# A nanobody against a Bacillus DUF2524 protein

A helical surface that mixes oily side chains with charged ones poses an awkward chemical problem. A binder has to cover methionines and isoleucines without stranding the neighboring lysines and glutamates away from water or a polar partner. The DUF2524 domain-containing protein from Bacillus presented such a site to a 116-residue nanobody.

Target sequence: MELVQERKDDLNKKVMDKVQQLQVKFTQERTVELNDEMKQAMEEKIILESFISEQEGTIPDVVLVTLKQKIRRLNSDIKVCEARLKAYK

Starting nanobody: QVQLVESGGGLVRTGGSLRLSCAASGSISGNTLDKWYRQAPGLQREWIATIATFGIKVYASSVEGRFTGSRENEETVYLYLNNLEPEDTAVYYCEVELYADGVSYWGQGTQVTVSS

All structures and binding effects described here were computed, and none was measured in an experiment. Residues are numbered sequentially along each chain, without an antibody numbering scheme. Each mutant was compared with the parent sequence, meaning the best design up to that point.

In the starting model, the nanobody's CDR2 lay across the target's M38, K39, M42, E43 and I46. Binder K35 in CDR1 formed a salt bridge with target E49, and binder Y99 in CDR3 rested on target N75. From the framework, W47 covered target S50, S53 and E54, while the S61 backbone hydrogen-bonded to that same glutamate.

## The starting contacts across the three loops

The binder changes K35→T, T50→A and Y99→L together gave a predicted loss. Threonine could not replace the lysine's salt bridge to target E49, alanine offered less surface to target I46, and leucine removed the ring that had met target N75. The mutant had no reliable pose, and the three effects could not be separated.

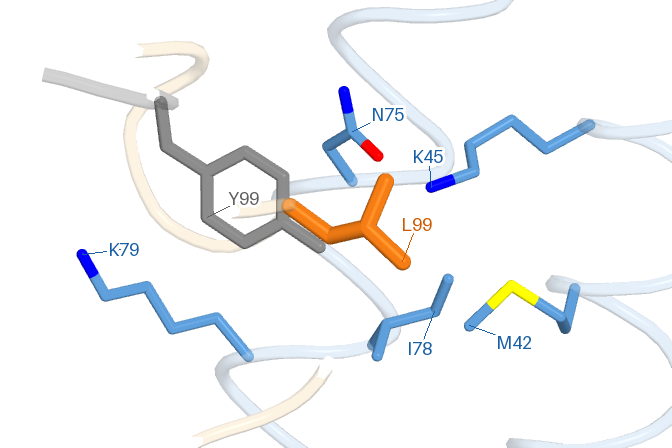
Y99→L, with the mutant laid onto the earlier pose near target M42, K45, N75, I78 and K79; the old side chain is gray, the new one orange and the target's residues blue. Throughout, dashed lines are the polar contacts of just the one model drawn; some don't hold up in repeat predictions, and the text doesn't count them.

Combining A52→S, F54→L and Y99→F produced a large predicted loss. In CDR2, A52 had touched target M42 and I46, and F54 had lain against target M38 and K39. A hydroxyl beside that oily patch or the missing ring at 54 may have been responsible, but the mutant's placement was too uncertain to tell, or to judge F99 in CDR3.

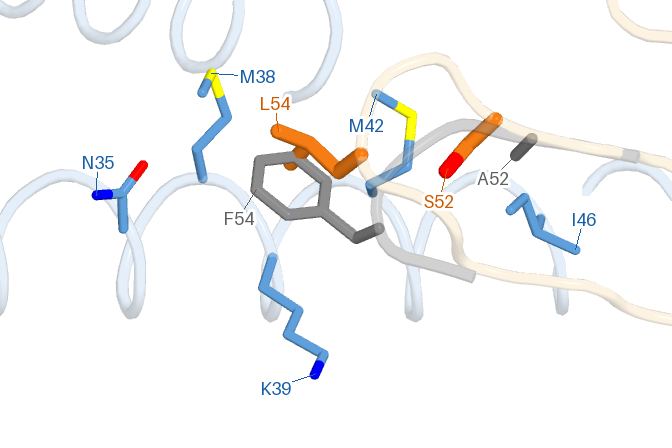
F54→L and A52→S beside target N35, M38, K39, M42 and I46.

## CDR2 and its surroundings

On its own, F54→T led to a predicted loss. Phenylalanine had offered a broad nonpolar face to target M38 and K39, which a short, partly polar threonine probably could not match. No dependable binding geometry emerged.

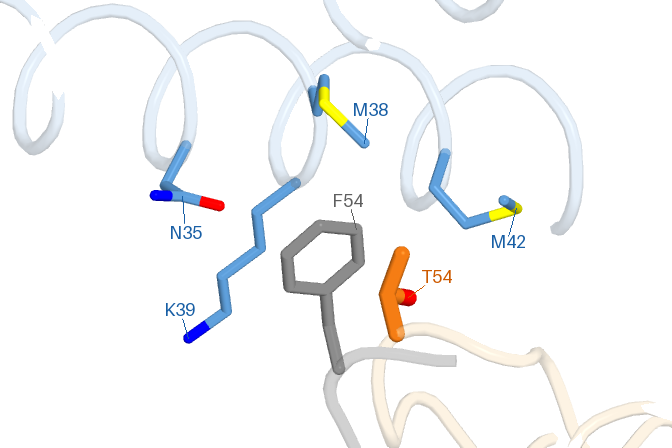
F54→T, with the mutant laid onto the earlier pose near target N35, M38, K39 and M42.

V58→T, further along CDR2, was also a predicted loss. Valine had leaned on target I46, and threonine kept its shape while trading a methyl for a hydroxyl. A polar group so close to the isoleucine may have been costly, although the model could not place this mutant with confidence.

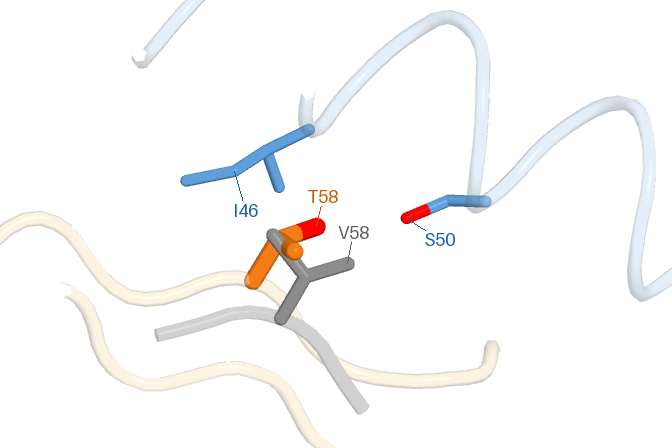
V58→T next to target I46 and S50.

G55→D in CDR2 brought a predicted gain and was carried into the parent sequence. Neither residue touched the target consistently, so the contacts did not explain the result. An effect on loop shape or overall charge was possible.

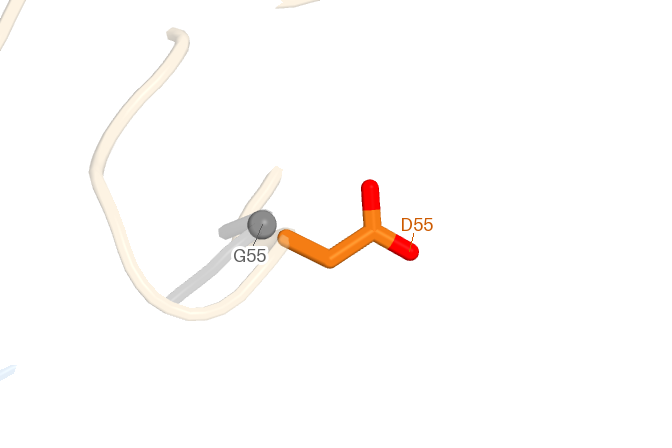
G55→D, with no target residue close enough to be drawn.

The pair T32→V and I56→M was predicted to be neutral and was not kept. Position 32 in CDR1 had no steady contact either way. In CDR2, I56 had touched target M42, E43 and I46, whereas methionine gave up M42 and reached I47. Binder N31 picked up target M42, and binder F54 left target M38 while gaining E43 and I46. The coverage seemed to have shifted without improving.

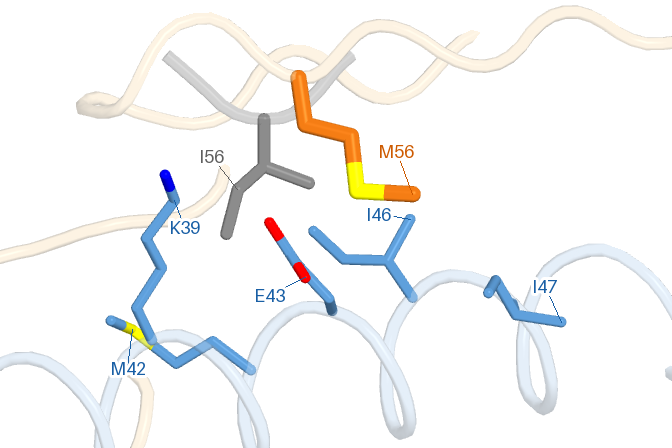
I56→M among target K39, M42, E43, I46 and I47.

A large predicted loss followed F54→P. In this parent sequence the phenylalanine had covered target M38, K39 and M42. Proline removed the aromatic face and restricted the CDR2 backbone, and either effect could have accounted for the lack of a credible pose.

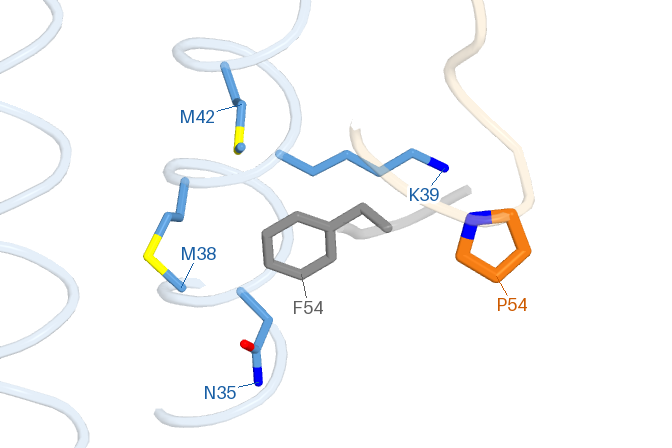
F54→P, with the mutant laid onto the earlier pose near target N35, M38, K39 and M42.

## The loops around M38, M42 and I78

N31→P with Y99→F yielded a large predicted gain, and both changes entered the parent sequence. In CDR1, N31 had hydrogen-bonded to target E82 through its backbone and side chain. Proline could donate neither bond, but it nestled against target M38, M42 and E82. In CDR3, Y99 had by then been touching target M42 and I78, while phenylalanine met K45, N75 and I78. Nonpolar coverage of the methionines, perhaps with a stiffer CDR1, may have outweighed the hydrogen bonds, though neither change was tested alone.

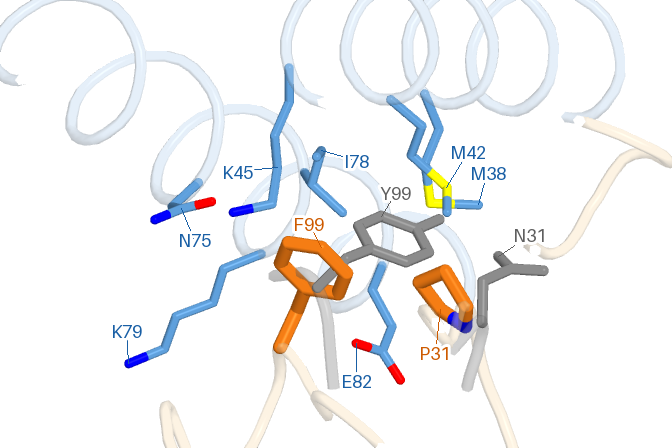
N31→P and Y99→F, with the old binder laid onto the new pose, near target M38, M42, K45, N75, I78, K79 and E82.

F54→L, this time alone, caused a large predicted loss. The ring had spanned target N35, M38, K39 and M42, and the leucine mutant found no convincing pose. Since leucine is also hydrophobic, the result suggested that the flat shape and reach of phenylalanine mattered as well as its oiliness.

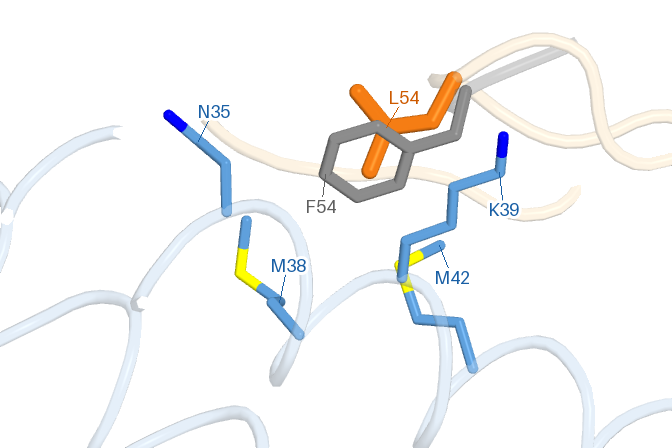
F54→L against target N35, M38, K39 and M42.

L98→I in CDR3 made no appreciable predicted difference, and the parent sequence kept leucine. Neither side chain was in regular contact with the target, consistent with a position that tolerated a conservative swap.

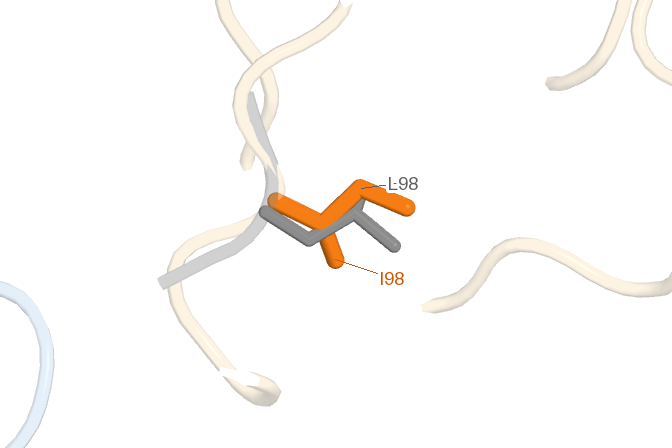
L98→I, with no target residue near enough to be shown.

Together, T53→F and F54→W resulted in a large predicted loss. Binder T53 had only grazed target M42, while binder F54 had filled the surface made by target N35, M38, K39 and M42. Two enlarged neighbors may have crowded CDR2, but no trustworthy pose was available to show it.

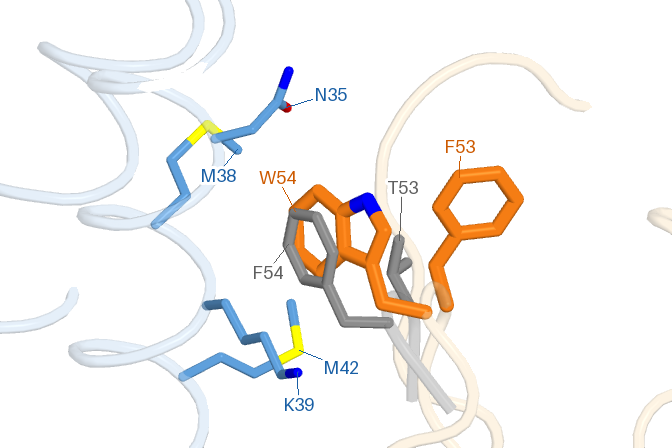
T53→F and F54→W near target N35, M38, K39 and M42.

## The I47 and E82 edges and the patch between them

The mutant carrying V58→K, F99→V and A100→S showed a predicted gain and became the parent sequence. Where V58 had touched only target I46, lysine also reached target I47 and S50. Unlike the earlier threonine, it could plausibly lay a carbon chain over the isoleucines and hold its polar end farther out. V99 retained target N75 and I78 but gave up K45. A100 had merely brushed target K79, E82 and K86, whereas serine settled against K79 and hydrogen-bonded to E82. The gain belonged to the set as a whole.

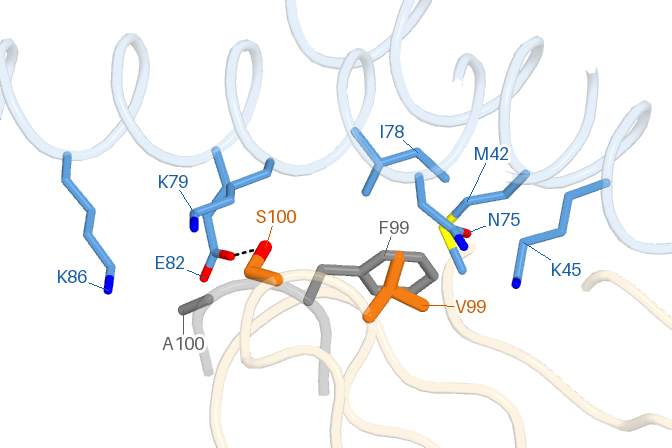
F99→V and A100→S near target M42, K45, N75, I78, K79, E82 and K86.

P31→N, T32→N and V99→Y added up to a predicted loss. Proline had contacted target M38, M42, I78 and E82, and the asparagine replacing it made no lasting contact. Position 32 skimmed target M42 before and after, while Y99 kept target I78 but lost N75. Binder T53 also left target M42, and binder S100 lost its hydrogen bond to target E82. The vacated proline site was a plausible cause, though the other changes may have contributed.

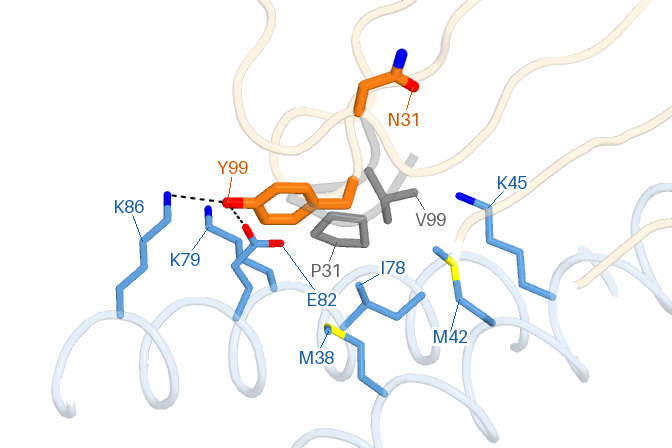
V99→Y and P31→N near target M38, M42, K45, I78, K79, E82 and K86.

For V99→P, the predicted effect was neutral, and valine stayed. Proline preserved the contact with target I78 and dropped the one with N75. This suggested that a compact nonpolar residue on I78 was sufficient in this version of CDR3.

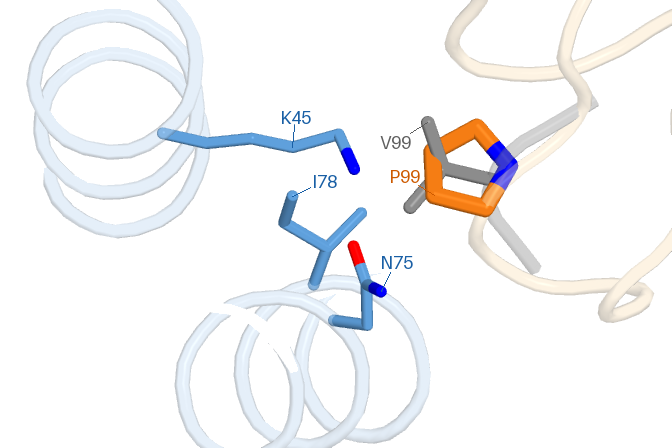
V99→P beside target K45, N75 and I78.

Pairing F54→W with I56→T in CDR2 gave a predicted loss. Despite its size, tryptophan touched only target K39 and M42, losing N35 and M38. T56 hydrogen-bonded to target E43 and stayed on I46, but gave up the isoleucine's contact with M42. Binder V99 gained target M42 and K45, while binder T53 lost M42 and binder K58 lost I47. The new interactions apparently did not repay the lost packing.

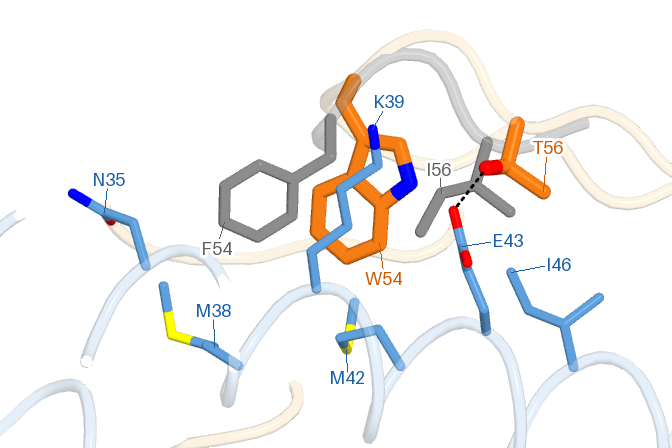
F54→W and I56→T along target N35, M38, K39, M42, E43 and I46.

With P31→N and S100→E, the outcome was a large predicted loss. N31 in CDR1 abandoned the proline's contacts with target M38, M42, I78 and E82 and only glanced off K79. E100 in CDR3 held neither the serine's contact with target K79 nor its hydrogen bond to E82, possibly because the two glutamates repelled each other. Binder T53 also lost target M42, and binder F54 lost target N35. The share due to each change remained unresolved.

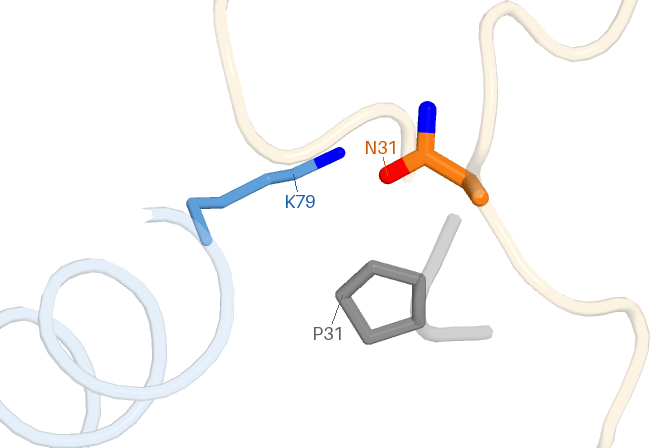
P31→N, with the old binder laid onto the new pose, near target K79.

## The resulting interface

The best design carried N31→P, G55→D, V58→K, Y99→V and A100→S. It represented a large predicted gain over the starting nanobody, and its interface was modelled with confidence.

Final nanobody: QVQLVESGGGLVRTGGSLRLSCAASGSISGPTLDKWYRQAPGLQREWIATIATFDIKKYASSVEGRFTGSRENEETVYLYLNNLEPEDTAVYYCEVELVSDGVSYWGQGTQVTVSS

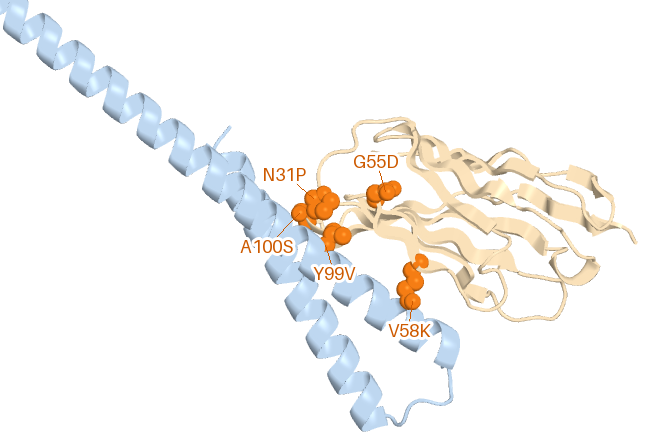
The whole final complex, with the target pale blue, the binder pale orange and the side chains that differ from the start as orange spheres.

The predictions favored close nonpolar coverage of the target's M38, M42, I46 and I78. Binder F54 had the clearest support, since threonine, proline and leucine each gave a predicted loss alone, and tryptophan did so in both of its combinations. Proline was favored at binder position 31, although that evidence always involved other changes. Binder L33, T50, T53 and I56 completed the cover of target M42 and I46. Position 58 appeared to need a carbon surface toward target I46, as valine or lysine supplied, and a compact valine or proline sufficed at 99.

Around that patch, the models favored polar partners for the target's charges. Binder K35 paired with target E49, and binder E97 with target K45, though E97 also sat close to the like charge of E49. The small hydroxyl of binder S100 met target E82, while framework W47 and S61 held the end near target E54. Most of these contacts were never varied separately, and the preference for binder D55 had no contact to explain it.

The predictions argued against replacing the binder's phenylalanine at 54 or placing threonine at 58. Less directly, they disfavored added bulk at 53 and 54 together, an acid at 100 near target E82, and trading nonpolar contact at 31 or 56 for a short polar side chain.